Mutating a nanobody against a VapC45 PIN-like domain

The target is a VapC45 PIN-like domain-containing protein from Acetobacteraceae: MRFVFDENHPPILARVVAPLGELDGHNVTSVRDLGIAGMKDVELFGVLVDDTVRTVLLTTDKAMSRRQHEVAAIRDTGAIVVVGCKGWNQQGDVIERARHLVWWWPMMVQCAGNADRGSFLELPWSSKVAMLKRWRA

The starting binder is a nanobody, numbered sequentially along its chain: QVQLQESGGGLVQPGGSLRLSCAASGTTISNKLLGWYRQAPGKERELVASIGSRNYLYYAESVEGRFTISRDNVKNTLYLQMNSLKPEDTAMYYCRDVLANSWGQGTQVTVSS

Computed backbone of the complex, before any changes:
Amino acid sequence: MRFVFDENHPPILARVVAPLGELDGHNVTSVRDLGIAGMKDVELFGVLVDDTVRTVLLTTDKAMSRRQHEVAAIRDTGAIVVVGCKGWNQQGDVIERARHLVWWWPMMVQCAGNADRGSFLELPWSSKVAMLKRWRA
Amino acid sequence: QVQLQESGGGLVQPGGSLRLSCAASGTTISNKLLGWYRQAPGKERELVASIGSRNYLYYAESVEGRFTISRDNVKNTLYLQMNSLKPEDTAMYYCRDVLANSWGQGTQVTVSS
């Protein structure tokens, strides 16, 4: 799979988990590192969807809440979206968020790999790893 | 090996048009995320337009409505049709296979009276 962190996540988060993704043949990057930052979300999700490689976009609840009127259009692109829970950027500093991401990484990959096209999954702020639930605004 | 070669740049008056071409060799461009970037003197390289594997389009706000990206899978060529050119469009233009991080050498576009 290809995992792409949007502008709502610092690029260092993608770089931290990229070596873990490579162990299982996954590519992990960010829109900033790809040089495509500044796209609107519908365009971003649309250009990133690939029929040959399952593409997963990582964003935040706050970002999705700001564009809730676009959720149906984003879903229609067929992208799989992992949404950091409400208050994601307030839960900890970048190091704590990186640790949390590493801790959840295997479960997130499993859930994203089995998700239907256009699925929105929530990544919670919890120390107990479980299957990701459907994201709800 | 995989190579991207831009052409079609030149000197044009404001309001004029140019069509840039990016010929690919060593790979096919169908189903790829491709982009046109530009770099003006003293500025960072910026994304101008892109086309996704499903032909989903993106344009930078500064060029929307004036530029059109397209690809011809038979000729294995990416295009940028540039209309209503302005002096601020003056830059070196590059094509890129975004996910492969492969760049062409660039073609100069100069918009001047």
């Amino acid at each position: 799979m290809r995992f792409v962190f949007d502008e709502n996540h610092p690029p260092i988060l993608a770089r931290v988990v990229a070596p873990l993704g490579e162990l299982d043949g996954h590519n992990v990057t960010s829109v900033r590192d790809l040089g495509i930052a500044g796209m609107k979300d519908v365009e971003l999700f649309g250009v990133l969807v690939d029929d040959t490689v399952r593409t997963v976009l990582l964003t935040t609840d706050k970002a999705m809440s700001r564009r809730q009127h676009e959720v149906a259009a984003i879903r229609d692109t067929g992208a799989i979206v992992v949404v950091g829970c409400k208050g994601w950027n307030q839960q900890g500093d970048v190091i704590e968020r990186a640790r949390h991401l590493v801790w959840w990484w295997p479960m997130m990959v499993q859930c994203a790999g089995n998700a239907d096209r256009g699925s929105f999954l929530e990544l919670p702020w919890s120390s107990k790893v479980a299957m990701l639930k459907r994201w709800r605004a | 090996q995989v190579q991207l070669q831009e052409s079609g740049g030149g000197l044009v008056q404001p309001g004029g048009s140019l069509r840039l071409s990016c010929a690919a060799s060593g790979t096919t461009i169908s189903n790829k995320l491709l982009g046109w970037y530009r770099q003006a003197p003293g500025k960072e390289r910026e994304l101008v337009a892109s086309i996704g594997s499903r032909n989903y389009l993106y344009y930078a706000e500064s060029v929307e409505g004036r530029f059109t990206i397209s690809r011809d899978n038979v000729k294995n060529t990416l295009y940028l049709q540039m209309n209503s050119l302005k002096p601020e469009d003056t830059a070196m233009y590059y094509c890129r296979d975004v996910l492969a991080n492969s760049w062409g050498q660039g073609t100069q576009v100069t918009v001047s009276s």

All structures and binding effects here are computer predictions, not measurements.

The first step mutates the binder's Arg54 to Asn and Tyr56 to Phe in CDR2, and Leu99 to Trp in CDR3. On the target, Arg54 touches Val49, forms a salt bridge with Asp51 and hydrogen-bonds to the Thr77 backbone, but lies near the like-charged Arg117. Tyr56 rests on the target's Gly46 and Val47, and Leu99 on its Arg2 and Leu34. In this variant, predicted recognition of the target is greatly improved over the starting design, so it becomes the reference, the best design so far.

Asn54 makes little contact, Phe56 adds the target's Glu43, and Trp99 extends onto its strand residues Val4, Asn27 and Thr29. The broad indole probably covers that surface better than leucine, and losing Arg54 may ease repulsion, though this step cannot separate the effects.

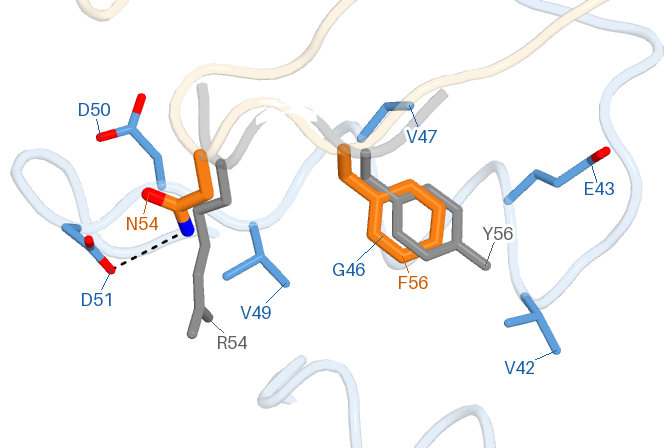
Tyr56 to Phe and Arg54 to Asn near the target's Gly46, Val47 and Asp51, with old side chains gray, new ones orange and target residues blue. The close-ups each come from a single predicted structure, whose polar contacts are dashed; a bond that most other predictions lack is treated as absent in the text.

Next, Leu33 in CDR1 goes to Ile, Asn54 to Gln and Phe56 to Asn. Leu33 leans on the target's Val47, Asn54 grazes its Val49 and Asp51, and Phe56 covers its helix at Glu43, Gly46 and Val47. Predicted binding: far down against the reference. No reliable placement emerges, so the new contacts are unknown. Losing the ring over the helix is one possible cause.

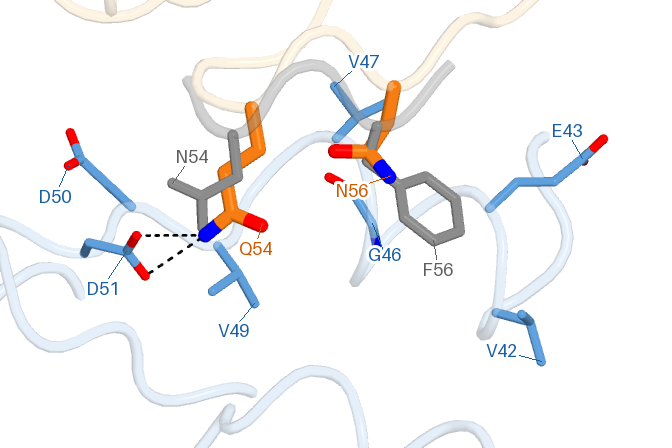
Phe56 to Asn and Asn54 to Gln, with the target's Glu43, Gly46, Val47 and Val49.

Another step changes Phe56 to Met, Leu57 to Met and Tyr58 to Lys. Beside Phe56 on the helix, Leu57 just brushes the target's Val47, while Tyr58 lies against its Met39 and Glu43. The modelled interaction is greatly weakened, and the binder's position becomes uncertain. Flexible chains replace two rings, and may fit this partly nonpolar patch less well.

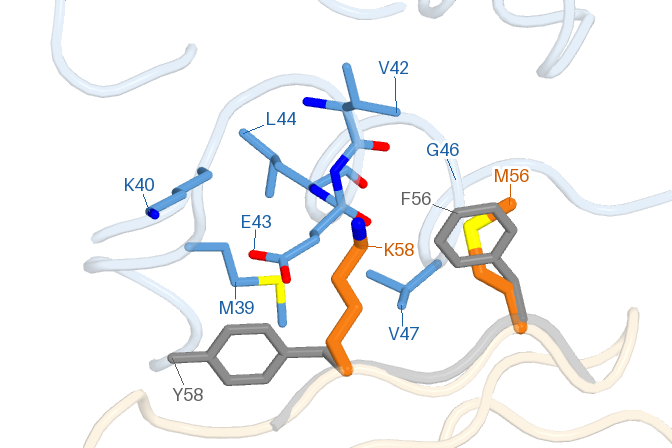
Phe56 to Met and Tyr58 to Lys, overlaid on the reference pose near the target's Met39, Glu43 and Val47.

Now Tyr58 goes to Pro and Val98 in CDR3 to Ile. Tyr58 contacts the target's Met39 and Glu43, and Val98 its Leu34. With these mutations, binding is expected to go up, and the variant becomes the reference.

Pro58 keeps the old contacts and adds the target's Val47, while Ile98 reaches its Ile36 as well as Leu34. Asn54 now hydrogen-bonds to the target's backbone at Gly46 and Val49, and Phe56 touches its Thr77. A compact proline may let CDR2 settle closer, and isoleucine's extra carbon may fill a nonpolar gap. Either or both could account for the gain.

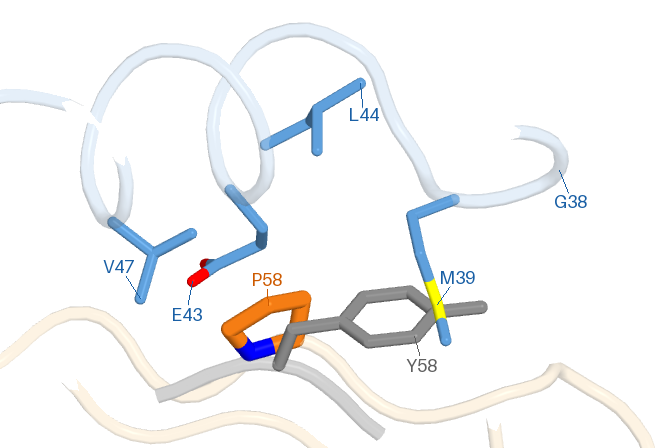
Tyr58 to Pro beside the target's Met39, Glu43 and Val47.

The following step takes Leu33 to Ile, Gly52 in CDR2 to Tyr and Trp99 to Gln. Leu33 sits against the target's Val47, which Gly52 only skims, and Trp99 covers its Arg2, Val4, Thr29 and Leu34. This variant is predicted to engage the target far less strongly than the reference, and it has no dependable binding position. Tyrosine may not fit where glycine was, and glutamine gives up the indole's broad face.

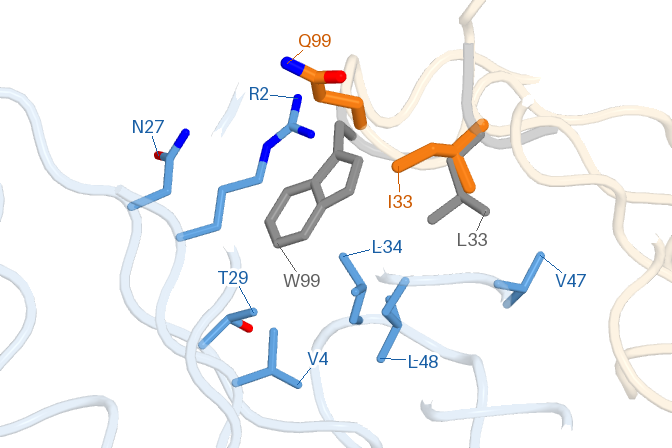
Trp99 to Gln and Leu33 to Ile, overlaid on the reference pose near the target's Arg2, Val4, Leu34 and Val47.

Then Trp99, on that same patch, goes back to Leu with nothing else changed. Predicted recognition is much poorer than in the reference. Leu99 only grazes the target's Arg2 and Leu34 and no longer reaches Val4 or Thr29. Being hydrophobic is apparently not enough here, and the tryptophan probably supplied much of the first step's gain.

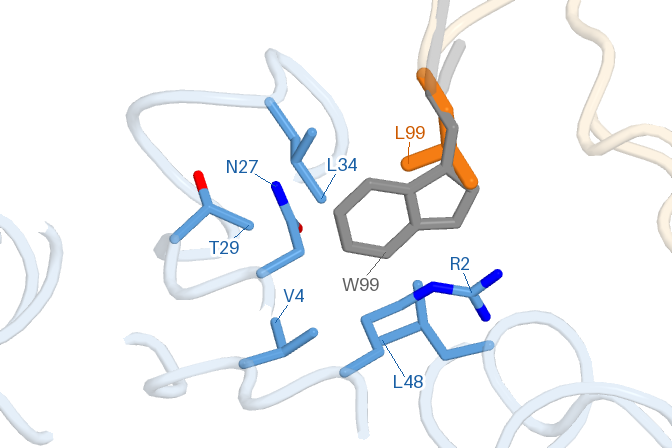
Trp99 to Leu, with the target's Arg2, Val4, Thr29 and Leu34.

Phe56 to Asp is paired with Arg96 to Ser in CDR3. Phe56 spans the target's Glu43, Gly46, Val47 and Thr77, and Arg96 hydrogen-bonds to the backbone of its Leu34. Computed binding: sharply down, with no clear docking arrangement. Aspartate would bring a negative charge near the target's Glu43, and serine is probably too short to replace arginine's bond.

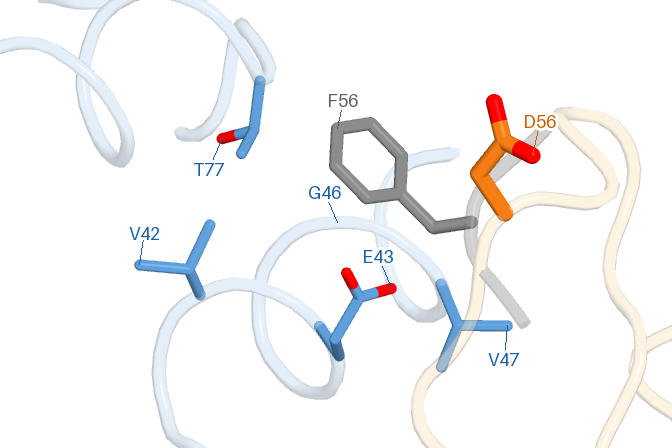
Phe56 to Asp, overlaid on the reference pose near the target's Glu43, Gly46, Val47 and Thr77.

A single mutation takes Ile51 in CDR2, which has only a glancing contact with the target's Val47, to Phe. The predicted interaction is much weakened, and the model cannot place the binder with confidence. So small a contact does not explain the loss. This residue often faces into a nanobody's own fold, where a ring might distort CDR2.

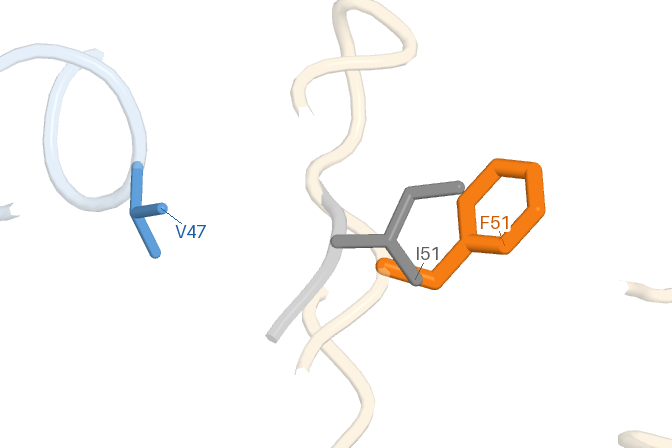
Ile51 to Phe near the target's Val47.

Staying in CDR2, Ser53 goes to Asn, Phe56 to Tyr and Tyr59 to Leu. Ser53 lightly touches the target's Val49, Asp50 and Asp51, Phe56 lies over its helix and Thr77, and Tyr59 brushes its Met39. If these mutations are applied, binding is expected to fall steeply. Yet Tyr56 keeps the ring's contacts, Asn53 still skims both aspartates, and Leu59 still brushes Met39. The contacts offer little explanation.

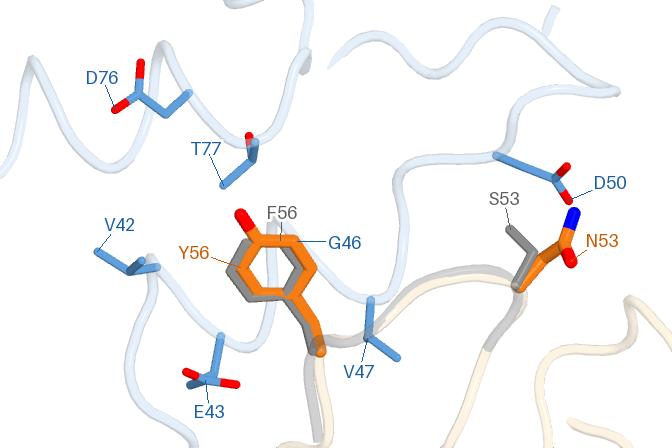
Phe56 to Tyr and Ser53 to Asn, with the target's Glu43, Val47, Asp50 and Thr77.

Next, Arg96 alone becomes Trp, replacing the residue that bonds to the target's Leu34 backbone. The variant engages the target far less strongly in the prediction, and its placement is unresolved. A long, flexible hydrogen-bond donor probably suits this exposed backbone better than a rigid, bulky ring.

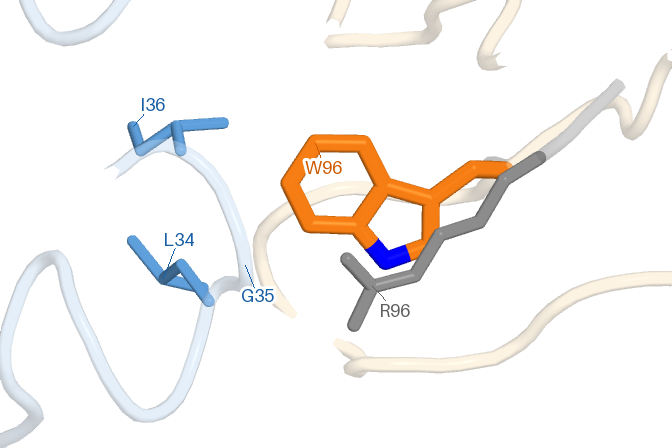
Arg96 to Trp beside the target's Leu34, Gly35 and Ile36.

Leu33 to Arg then comes with Ile98 to Leu. Leu33 contacts the target's Val47, and Ile98 its Leu34 and Ile36. Modelled recognition is far poorer than in the reference.

Arg33 still touches Val47, while Leu98 trades Leu34 for Val47 and Trp99 picks up the target's Leu48. In the framework, the binder's Tyr37 moves its hydrogen bond from the target's Gly35 backbone to Leu34, and the binder's Leu47 gains a backbone bond to Gly35. Asn54 loses its bond to the target's Gly46, and Phe56 leaves Thr77. The new contacts apparently do not make up for a looser CDR2.

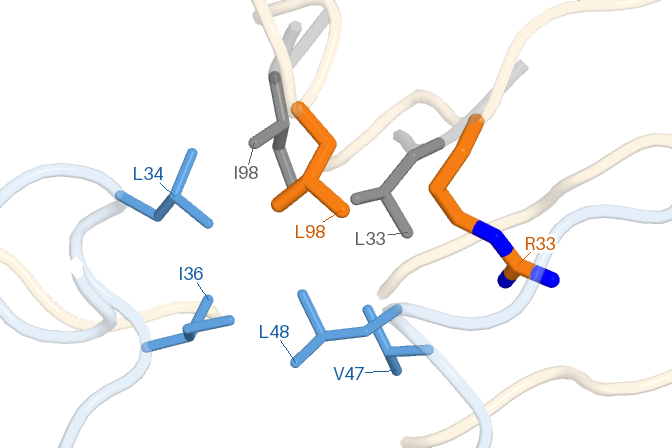
Ile98 to Leu and Leu33 to Arg, with the target's Leu34, Ile36, Val47 and Leu48.

The next step combines Phe56 to Asn, at the helix and Thr77 contact, with Arg96 to Ala, at the bond to the target's Leu34. Predicted binding: well down against the reference.

Asn56 hydrogen-bonds to the target's Gly46 backbone but gives up Glu43, Val47 and Thr77, and Ala96 makes no lasting contact. Asn54 loses both backbone bonds, Tyr37 again switches to Leu34, and the binder's Leu47 meets the target's Val47. The new polar contact seems a poor trade, though the two mutations are not separated.

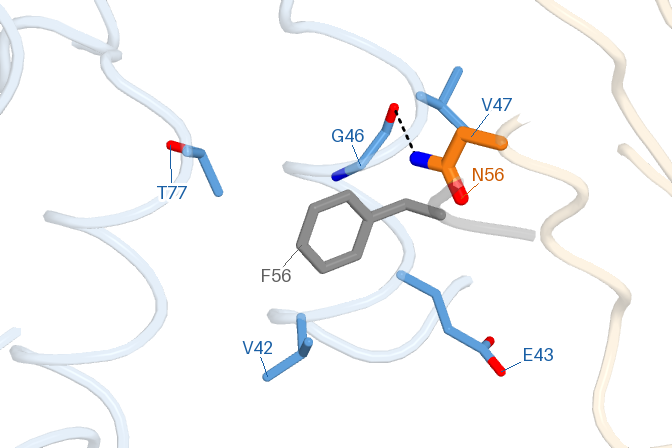
Phe56 to Asn, with the target's Glu43, Gly46, Val47 and Thr77.

Now Leu33, resting on the target's Val47, goes to Arg by itself. The computed interaction is greatly weakened. Arg33 hydrogen-bonds to the target's Gly46 backbone and the binder shifts, bringing Pro58 against Gly46. Asn54 loses its own bond there, Phe56 comes off Val47, and Tyr37 and the binder's Leu47 rearrange as they did with Arg33 before. In both variants, a long charged chain seems to unsettle a spot suited to a compact hydrophobe.

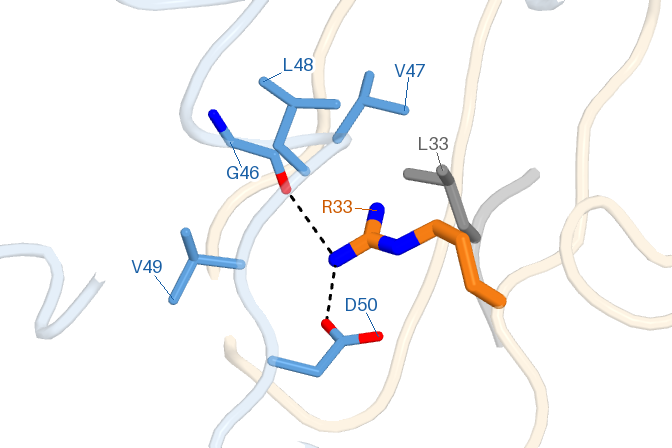
Leu33 to Arg near the target's Gly46, Val47 and Val49.

Ile51, at the edge of the target's Val47, next goes to Arg. With this mutation, binding is expected to drop a long way, and no trustworthy pose results. Again the contacts do not say why. Since both a ring and a charge fare badly, isoleucine may matter mainly for the binder's own shape.

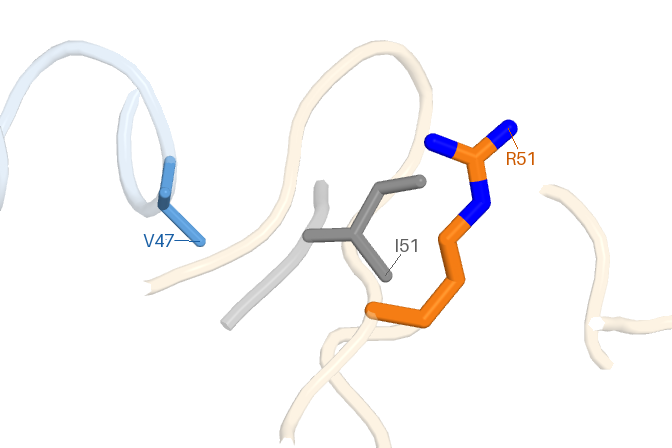
Ile51 to Arg near the target's Val47.

Another step mutates Phe56 to His, Ile98 to Tyr and Trp99 to Phe. These residues cover, respectively, the target's helix and Thr77, its Leu34 and Ile36, and its strand patch around Val4. The variant is predicted to engage the target much less strongly than the reference, with its position left in doubt. Histidine is more polar, tyrosine may crowd its site, and phenylalanine covers less than tryptophan. Any of these could contribute.

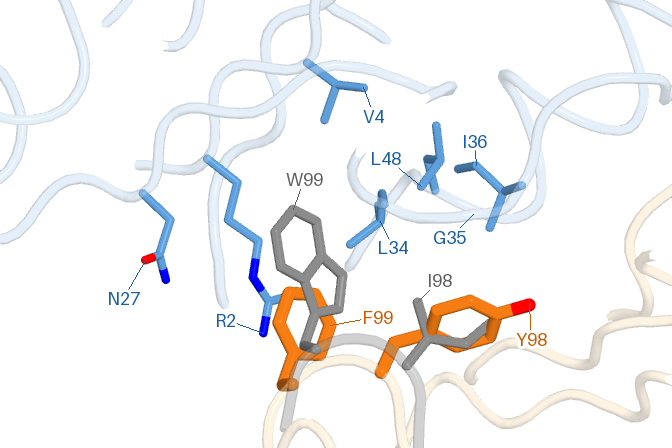
Trp99 to Phe and Ile98 to Tyr, overlaid on the reference pose near the target's Arg2, Val4, Leu34 and Ile36.

Then Pro58 and Arg96 both go to Asn. Pro58 nestles against the target's Met39, Glu43 and Val47, and Arg96 bonds to its Leu34 backbone. Predicted recognition is far poorer, and the complex has no well-defined arrangement. Asparagine probably lacks both proline's nonpolar fit and arginine's reach.

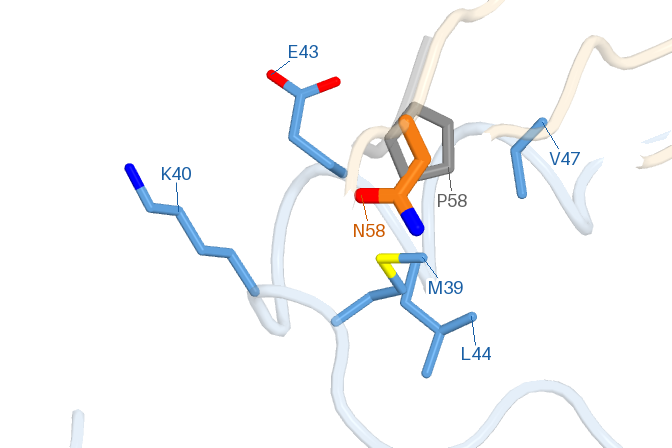
Pro58 to Asn, overlaid on the reference pose near the target's Met39, Glu43 and Val47.

Phe56, lying across the target's Glu43, Gly46, Val47 and Thr77, now goes to Tyr alone. Predicted binding: up against the reference, so the mutation is kept. Tyr56 touches the same residues, and the contacts do not explain the gain, although a hydroxyl may suit the patch's polar rim. The earlier loss with Tyr56 therefore probably came from Asn53, Leu59 or the combination.

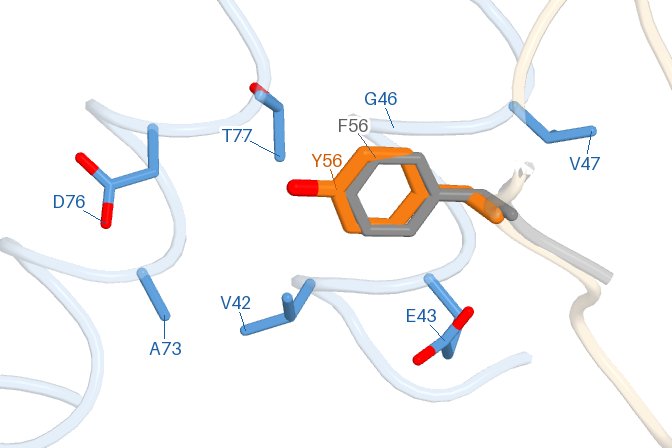
Phe56 to Tyr, with the target's Glu43, Gly46, Val47, Asp76 and Thr77.

That variant is the best overall, with a confidently modelled interface and far better predicted binding than the start. It carries Arg54 to Asn, Tyr58 to Pro, Val98 to Ile and Leu99 to Trp, with the original Tyr56 restored: QVQLQESGGGLVQPGGSLRLSCAASGTTISNKLLGWYRQAPGKERELVASIGSNNYLPYAESVEGRFTISRDNVKNTLYLQMNSLKPEDTAMYYCRDIWANSWGQGTQVTVSS

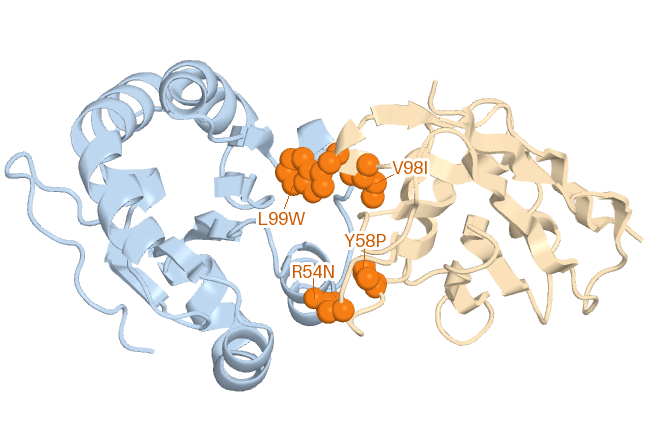
The final complex, with the target pale blue, the binder pale orange and side chains that differ from the start as orange spheres.

The predictions favor a binder that covers two neighboring surfaces. For the target's strand patch at Arg2, Val4, Asn27 and Thr29, together with Leu34, they favor a large aromatic, Trp99. Beside it, Ile98 fits the target's Leu34 and Ile36. For the target's helix at Glu43, Gly46 and Val47, they favor a ring at binder position 56, preferably Tyr, supported by nonpolar Leu33 and Pro58. The merits of Pro58, Ile98 and Asn54 are less certain, since each arrived with other mutations.

The favored polar contacts mostly go to the target's backbone: Asn54 to Gly46 and Val49, Arg96 to Leu34, and Tyr37 to Gly35. The binder's Leu47 also covers the target's Ile36 and Met39, its Leu57 backbone bonds to Glu43, and its Glu64 forms a salt bridge with Lys40, though the value of these contacts was not isolated.

The predictions argue most directly against Leu at binder position 99, Arg at 33, Phe or Arg at 51, and Trp at 96. From combined mutations only, they also discourage small polar residues at 56 and short ones at 96. A new hydrogen bond looks unattractive when it costs the existing fit around the target's Gly46 and Val47.